# Editing a nanobody against a halobacterial Tfx domain

A tyrosine on a loop of the target is the most distinctive residue of this site, which also takes in neighboring helical surfaces. The target is a DNA binding protein Tfx C-terminal domain-containing protein from Halobacteria, and the binder is a nanobody. All structures and binding effects described here are computed predictions, not measurements.

Target sequence: MSRANVSSVEASARDNVERAKETVAFAEALSAPVRVEIPAGTDLYDAPQRVYDACDEAGVKVSQTAPDLMKTIGERAGDAVYGREVRERLLVTVAADGRIRVR

Starting nanobody: QVQLVQSGGGLVQAGGSLRLSCAASVRLSDIFNMGWYRQAPGKQRELVADINFKDRPEYADSGKGRFTISRDNAKNTVYLQMNRLKPEDTAVYYCHADLFESPDSEAWGQGTQVTVSS

Predicted structure:
């Protein structure tokens, strides 16, 4: 097996993977996001379940674990989250591709 | 299990300073909130100061303006700098951490005595 043949196969495989990623991302961007309200006073440990429940109802897959969701929500909520407490109501939106926004 | 190992307590005269240290057995990025509680004889354990994973500190009124909490992520250590100590600050100080991994998780240090003489 020549080095040229292996290199050509690897390049073709990478191209196919990239095109597949682009197609999936485009299809997911066309879907309406899931909206999840997290009330003030919520224990941060309970916030992921609210997101999972809403996304399950909408058929949207969330691949993040509960600890990772807690971290994402805490990072993006600014001063609205401190320690275990959600101090101000949050609106979390989940895109079809799983991207999370917090406002 | 996460272990919190404390150091830095002792006896100091009123007006003096001490720095308490708390080293965690995990990276501080796995801890979403970490801080210090204290318990004086005959009293309930009370929050002194804590700091979240975004390095934002909060302080109880008893130490506000005199105490400073900080993180050193490279050493997995949180510090409590206590200045202008008063006899009323005499207590056992406990390090505490809440972890991302578990909904009910928390870890406590072994406690360190701080004694402030007049």

Numbering runs sequentially along each chain, without an antibody numbering scheme, and every edit is to the binder. At the start, the binder's CDR2 loop surrounds that tyrosine, target Tyr82, while CDR1 and CDR3 reach target Tyr45, Met70, Lys71 and Arg84.

## 1. Phe53Leu + Asp98Leu + Pro103Leu

Phe53 in CDR2 rests on target Gly74 and Glu75. In CDR3, Asp98 lies against target Arg84 and Pro103 against target Tyr45. Applied to the starting design, the three leucines are predicted to disfavor binding. No reliable pose emerges, so no single edit can be blamed.

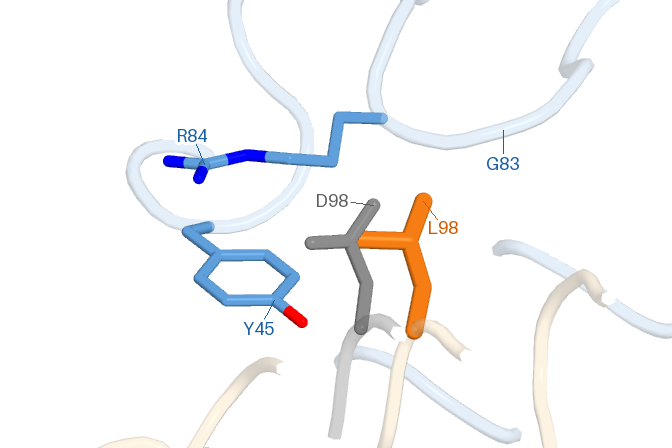
Asp98Leu near target Tyr45, Gly83 and Arg84, with the old side chain gray, the new one orange and target residues blue. Throughout, dashed lines are the polar contacts of just the one model drawn; the text goes by what most predictions agree on, which may be fewer bonds.

## 2. Asn33Gln

Asn33 in CDR1 touches target Gly83. The predicted consequence of lengthening it to glutamine is a gain in binding, and the edit is carried forward. Gln33 lies against target Tyr82 and Gly83, hydrogen bonding to the former and to the backbone of the latter, although binder Ser29 loses its backbone bond to target Lys71. The added reach probably lets the side chain meet the loop more fully.

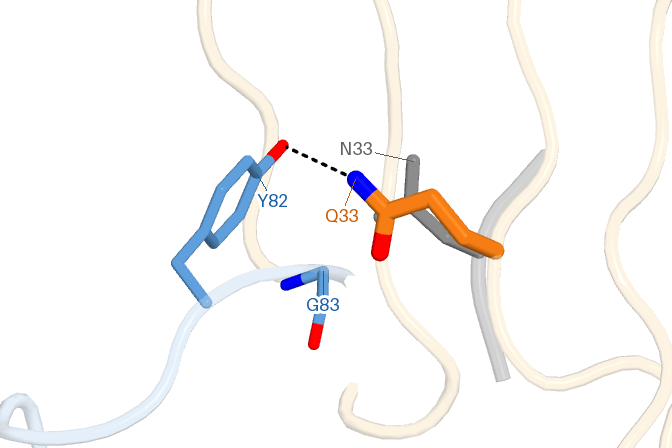
Asn33Gln with target Tyr82 and Gly83.

## 3. Phe32Tyr + Gln33Val + Phe53Tyr

Phe32 in CDR1 contacts target Leu44, Met70, Gly83 and Arg84, Gln33 bonds to the target loop, and Phe53 covers target Gly74 and Glu75. In predicted binding, this variant falls far below the best design so far, and it has no dependable pose. Valine cannot make the glutamine's hydrogen bonds, and the added hydroxyls may fit poorly, but these effects are not separated.

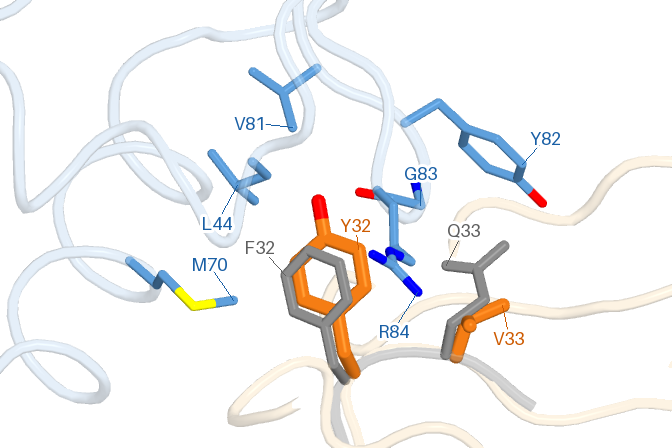
Phe32Tyr and Gln33Val laid onto the earlier design's pose, near target Leu44, Met70, Tyr82 and Gly83.

## 4. Phe53Gln

Phe53 lies on the target helix at Gly74 and Glu75. Glutamine here is expected to make the binder far inferior to the best design so far. This edit alone leaves the complex without a convincing pose. Glycine exposes a flat patch of helix, which a phenyl ring probably covers better than a flexible polar chain can.

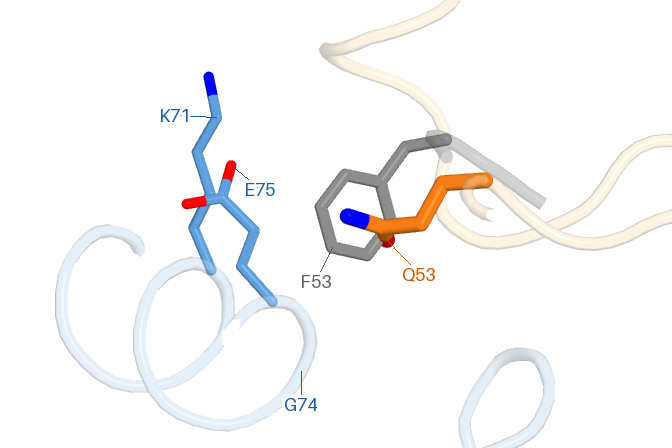
Phe53Gln with target Lys71, Gly74 and Glu75.

## 5. Leu99Ile

Leu99 in CDR3 hydrogen bonds through its backbone to target Tyr45. Applied to the best design so far, isoleucine is predicted to disfavor binding. The backbone bond survives, so the contacts do not explain the loss. Branching close to the backbone may suit this loop less well.

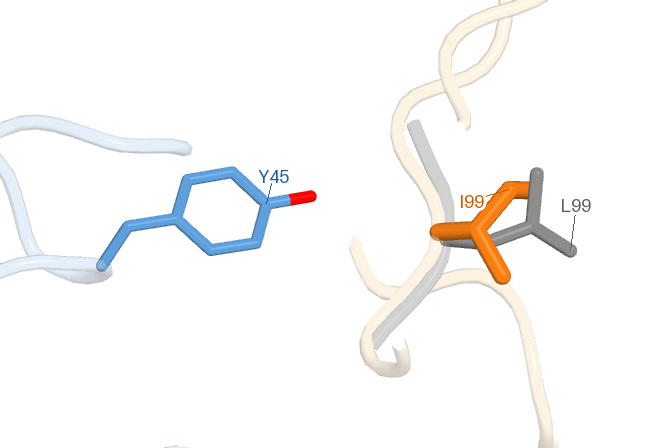
Leu99Ile with target Tyr45.

## 6. Arg56Lys + Glu58Leu + Pro103Leu

In CDR2, Arg56 forms a salt bridge with target Asp79 and Glu58 forms one with target Arg87, and both also contact target Tyr82. Pro103 rests on target Tyr45. The computed consequence is a large loss of binding, with no trustworthy pose. Leucine cannot pair with Arg87, and replacing proline may loosen CDR3; either could contribute.

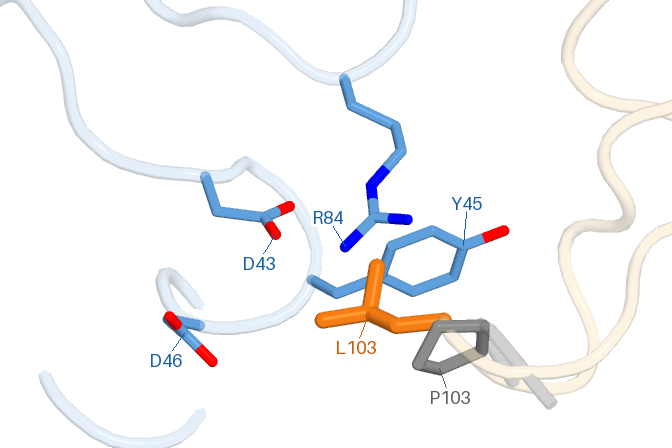
Pro103Leu laid onto the earlier design's pose, near target Asp43, Tyr45, Asp46 and Arg84.

## 7. Asn52Tyr + Arg56Gln + Asp98Asn

Asn52 in CDR2 touches target Tyr82, and Asp98 touches target Arg84. Arg56 pairs with target Asp79 but also sits near the like-charged target Arg87. This variant is predicted to outperform the best design so far, and all three edits are carried forward.

Tyr52 meets target Gly83, Asn98 only grazes target Tyr45, and Gln56 lies on target Tyr82 while bonding to the backbone of target Val81 and Gly83. Binder Ser29 regains its bond and Phe53 reaches target Lys71, while Gln33 loses its hydrogen bonds. Relief of the repulsion with Arg87 may outweigh the lost salt bridge, though no edit is isolated.

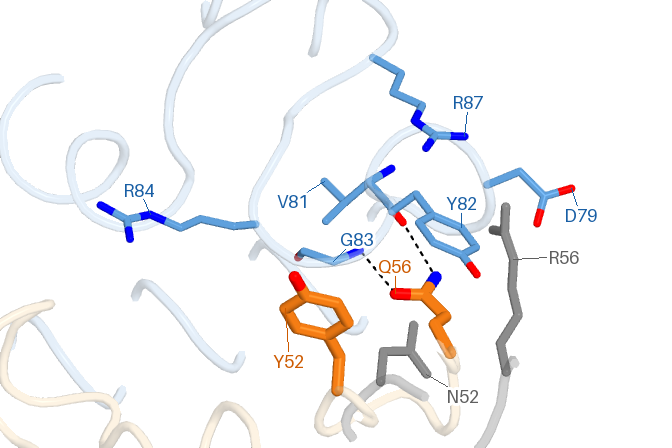
Arg56Gln and Asn52Tyr with target Asp79, Val81, Tyr82, Gly83, Arg84 and Arg87.

## 8. Phe32Leu + Tyr52Asn + Asn98Leu

Phe32 now contacts target Tyr45, Met70, Gly83 and Arg84, Tyr52 touches target Gly83, and Asn98 brushes target Tyr45. These edits are expected to make the binder superior to the best design so far, and they are kept.

Leu32 exchanges target Met70 for Leu44, the restored Asn52 returns to target Tyr82, and Leu98 lies against target Arg84. Binder Asp50 recovers its hydrogen bonds to Tyr82, while Lys54 and Gln56 release target Val81. The leucines plausibly suit the nonpolar surface around Leu44 and the arginine's hydrocarbon stem, but the credit belongs to the set.

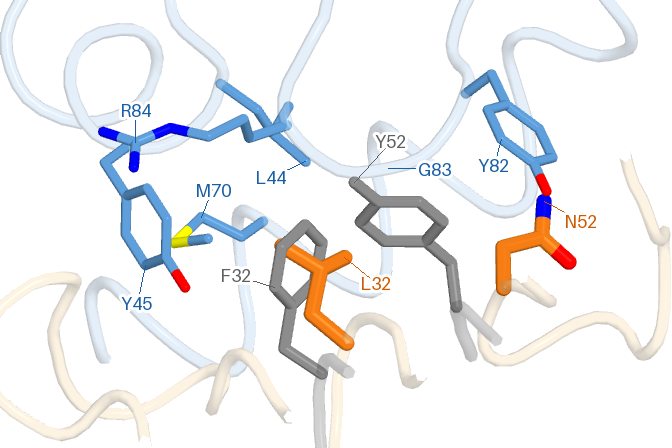
Phe32Leu and Tyr52Asn with target Leu44, Tyr45, Met70, Tyr82, Gly83 and Arg84.

## 9. Asp50Gln

Asp50 in CDR2 lies against target Tyr82 and hydrogen bonds to it through both backbone and side chain. Applied to the best design so far, glutamine is predicted to be about neutral for binding, and Asp50 stays. Gln50 loses only the side-chain bond, which therefore seems dispensable. Nearby, binder Asn52 gains a backbone bond to Tyr82 as Glu58 loses one.

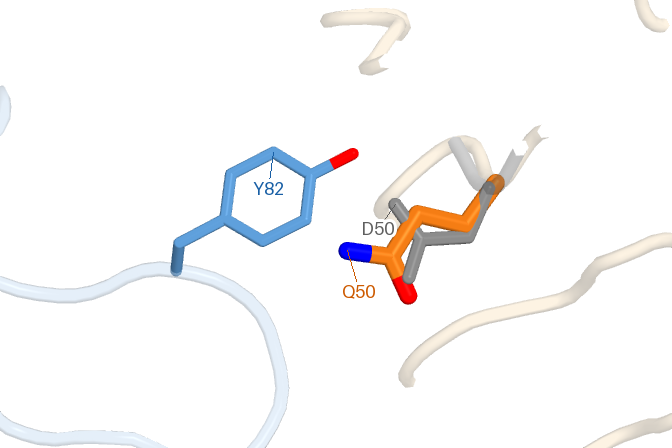
Asp50Gln with target Tyr82.

## 10. Leu32Phe + Gln33Asn + Gln56Arg

Leu32 sits among target Leu44, Tyr45, Gly83 and Arg84, while Gln33 and the backbone of Gln56 bond to target Tyr82. Restoring the starting residues brings a large predicted loss of binding, and no reliable pose remains. This supports the earlier edits at these positions as a group, and suggests that Leu98 is not sufficient without them.

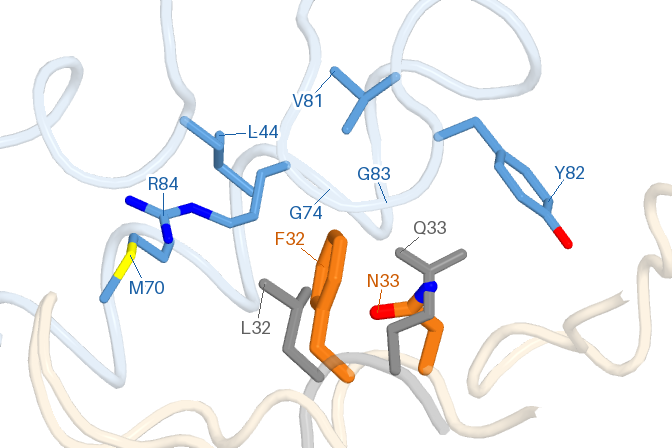
Leu32Phe and Gln33Asn with target Leu44, Met70, Val81, Tyr82, Gly83 and Arg84.

## 11. Asp50Arg + Lys54Ser + Phe100Trp

Asp50 bonds to target Tyr82, Lys54 in CDR2 bonds to the backbone of target Gly74 and Gly78, and Phe100 in CDR3 covers target Pro67, Met70 and Lys71. The variant's modelled binding falls far short of the best design so far. Arg50 brings a positive charge close to target Arg87, Ser54 makes no lasting contact, and Trp100 misses Pro67. Binder Leu32 also leaves target Tyr45 and Arg84. Repulsion and lost contacts may both contribute.

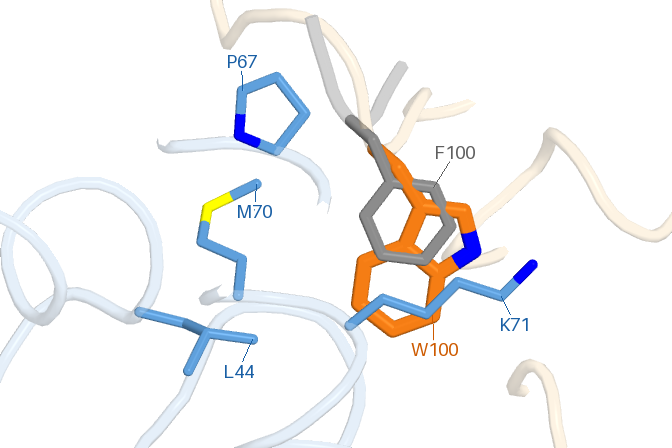
Phe100Trp with target Leu44, Pro67, Met70 and Lys71.

## 12. Leu98Ala + Leu99Tyr + Ser102Arg

Leu98 rests on target Arg84, the backbone of Leu99 bonds to target Tyr45, and Ser102, also in CDR3, grazes Tyr45. These edits are expected to leave the binder far inferior to the best design so far. Ala98 no longer reaches Arg84, while Tyr99 and Arg102 add bulk without new contacts. The lost packing is one possible cause.

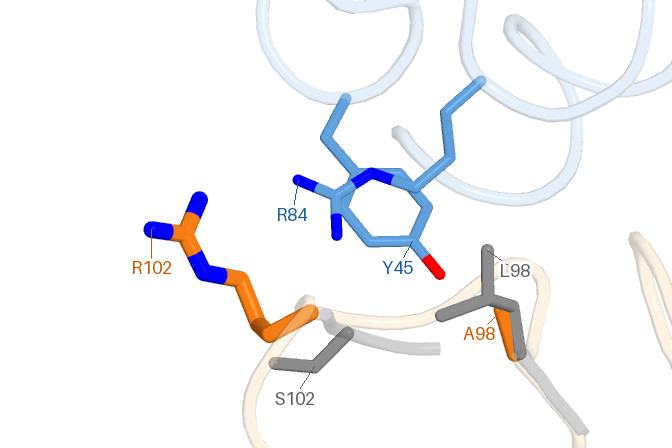
Ser102Arg and Leu98Ala with target Tyr45 and Arg84.

## 13. Leu32Met + Phe53Asp + Pro103Tyr

Leu32 contacts target Leu44, Tyr45, Gly83 and Arg84, Phe53 covers target Lys71, Gly74 and Glu75, and Pro103 rests on Tyr45. Applied to the best design so far, the combination is predicted to disfavor binding. Met32 keeps the leucine's partners, but Asp53 has no steady contact and Tyr103 only skims Tyr45. Gains elsewhere, including a salt bridge from binder Asp30 to Lys71, apparently do not make up for the lost packing.

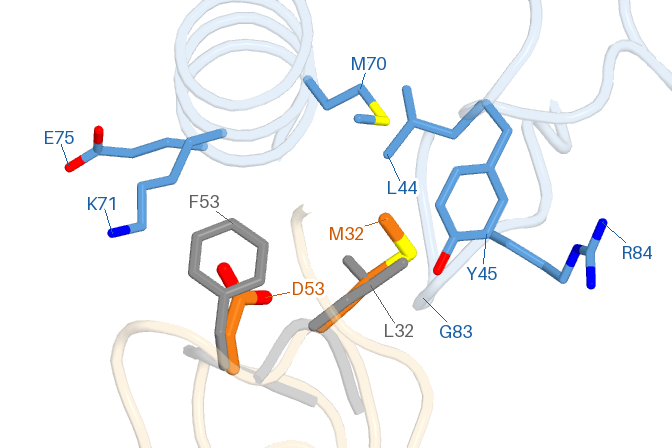
Leu32Met and Phe53Asp with target Leu44, Tyr45, Met70, Lys71, Glu75, Gly83 and Arg84.

## 14. Asp50Ile + Leu98Met + Pro103Met

Asp50 bonds to target Tyr82, Leu98 lies on target Arg84, and Pro103 on target Tyr45. The computed consequence for binding is a large loss. Ile50 lacks the side-chain hydrogen bond, and Met98 stays on Arg84. Met103 and binder Leu32 both leave Tyr45, although binder Ser105 moves onto it. Since Asp50Gln loses the same bond without evident cost, the disturbance at Tyr45 or isoleucine's nonpolar, branched shape is a likelier cause.

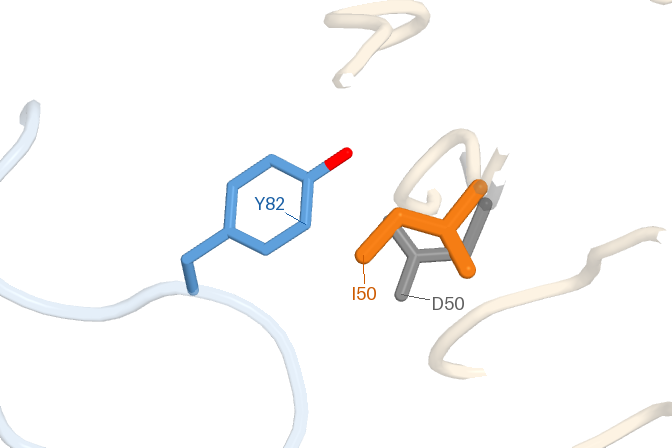
Asp50Ile with target Tyr82.

## 15. Ile51Leu + Leu98Val + Leu99Arg

Ile51 in CDR2 has only marginal contact with target Tyr82, Leu98 meets target Arg84, and Leu99 bonds through its backbone to target Tyr45. The variant is predicted to underperform the best design so far by a wide margin. Leu51 and Arg99 keep the old contacts, while the shorter Val98 shifts from Arg84 to Tyr45. As with Ala98, leaving Arg84 may matter, but position 99 changes in both designs too.

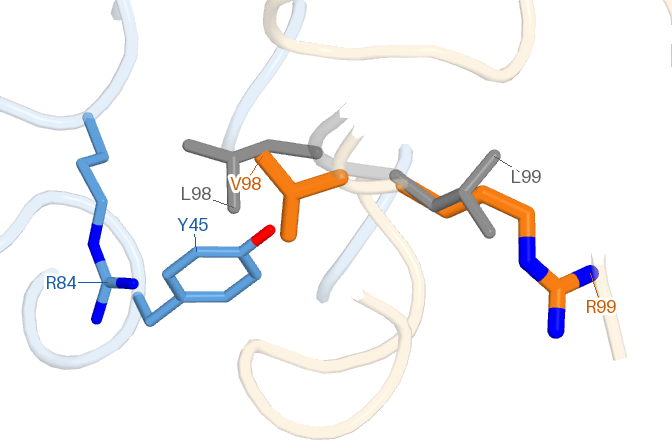
Leu98Val and Leu99Arg with target Tyr45 and Arg84.

## 16. Gln33His

Gln33 hydrogen bonds to target Tyr82 and touches target Gly83. Histidine is expected to put the binder on par with the best design so far, so Gln33 is retained. His33 keeps the Gly83 contact without the hydrogen bond, and binder Gln56 gains a bond to target Asp79. That may compensate, or a polar side chain larger than asparagine may matter more than any particular bond.

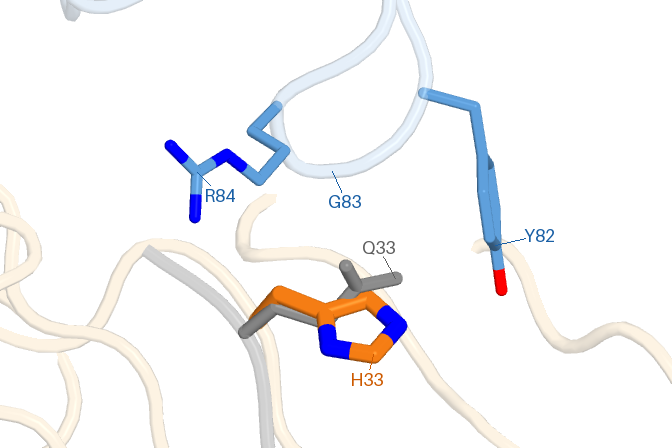
Gln33His with target Tyr82, Gly83 and Arg84.

## 17. Asp50Ile + Ile51Val + Ser102Trp

Asp50 bonds to target Tyr82, Ile51 brushes it, and Ser102 grazes target Tyr45. Applied to the best design so far, these edits are predicted to disfavor binding strongly. Ile50 again lacks the side-chain bond, and Val51 remains peripheral. Trp102 settles on Tyr45 while binder Leu32 and Pro103 lose contact with it, so the large ring may displace more useful packing than it supplies.

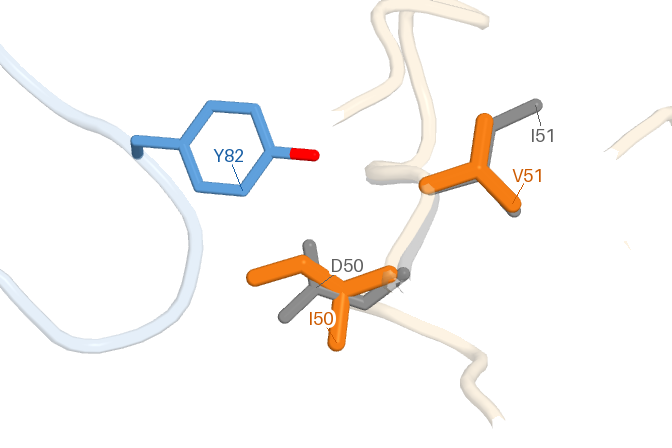
Asp50Ile and Ile51Val with target Tyr82.

## 18. Ile51Leu + Glu101Asp + Ser102Leu

Ile51, Glu101 in CDR3 and Ser102 lie at the fringe of the interface, just reaching target Tyr82, Pro67 and Tyr45, respectively. The predicted consequence is a loss of binding. The replacements make the same faint contacts, which leaves the result unexplained; an effect on the shape of the binder's loops is possible.

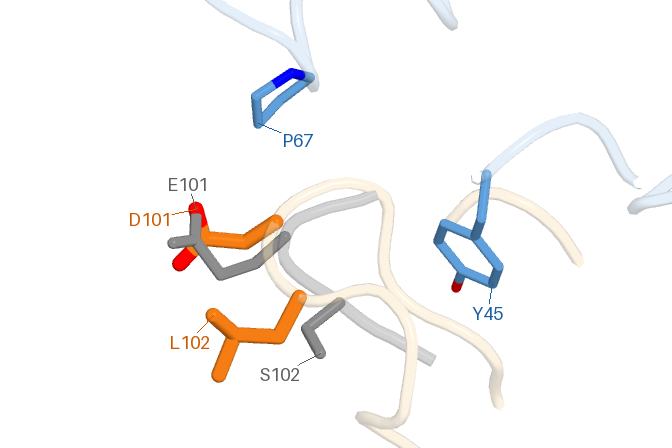
Ser102Leu and Glu101Asp with target Tyr45 and Pro67.

## 19. Gln33His + Phe53Leu + Leu99Val

Gln33 contacts target Tyr82 and Gly83, Phe53 covers target Lys71, Gly74 and Glu75, and the backbone of Leu99 bonds to target Tyr45. The variant's predicted binding is far below that of the best design so far, with no credible pose. His33 is tolerated alone, so suspicion falls on positions 53 and 99, where single edits also lower predicted binding.

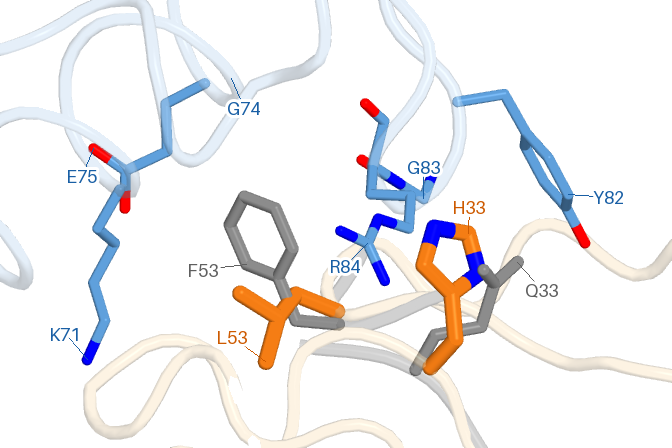
Gln33His and Phe53Leu laid onto the earlier design's pose, near target Lys71, Gly74, Glu75, Tyr82 and Gly83.

## The best design and what the predictions favor

Design 8 is the best overall. It differs from the start by Phe32Leu + Asn33Gln + Arg56Gln + Asp98Leu, has a confidently modelled interface, and is predicted to bind far better.

Final nanobody: QVQLVQSGGGLVQAGGSLRLSCAASVRLSDILQMGWYRQAPGKQRELVADINFKDQPEYADSGKGRFTISRDNAKNTVYLQMNRLKPEDTAVYYCHALLFESPDSEAWGQGTQVTVSS

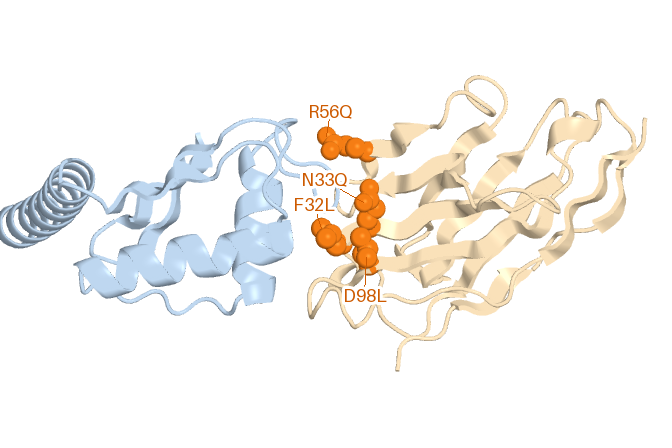
The final complex, with the target pale blue, the binder pale orange and side chains that differ from the start as orange spheres.

Around target Tyr82, the predictions favor polar binder residues: glutamine or histidine at 33, aspartate or glutamine at 50, Asn52 and Gln56, with Glu58 pairing with target Arg87. Several of the hydrogen bonds here come from the binder's backbone, so loop shape probably matters as much as side-chain chemistry.

Along the target helix, they favor Phe53 over Gly74 and Phe100 against Pro67, Met70 and Lys71, with Lys54 reaching the backbone of target Gly74 and Gly78. Around target Leu44, Tyr45 and Arg84, they favor medium-sized nonpolar residues, namely Leu32, Leu98, Leu99 and Pro103.

The clearest changes to avoid are glutamine at 53 and isoleucine at 99, each of which lowers predicted binding alone; every other replacement at those positions also appears in a poorer design. On evidence from combined edits only, the predictions also disfavor positive charge near target Arg87, isoleucine at 50, shorter side chains at 98, added bulk at 102 and loss of the proline at 103.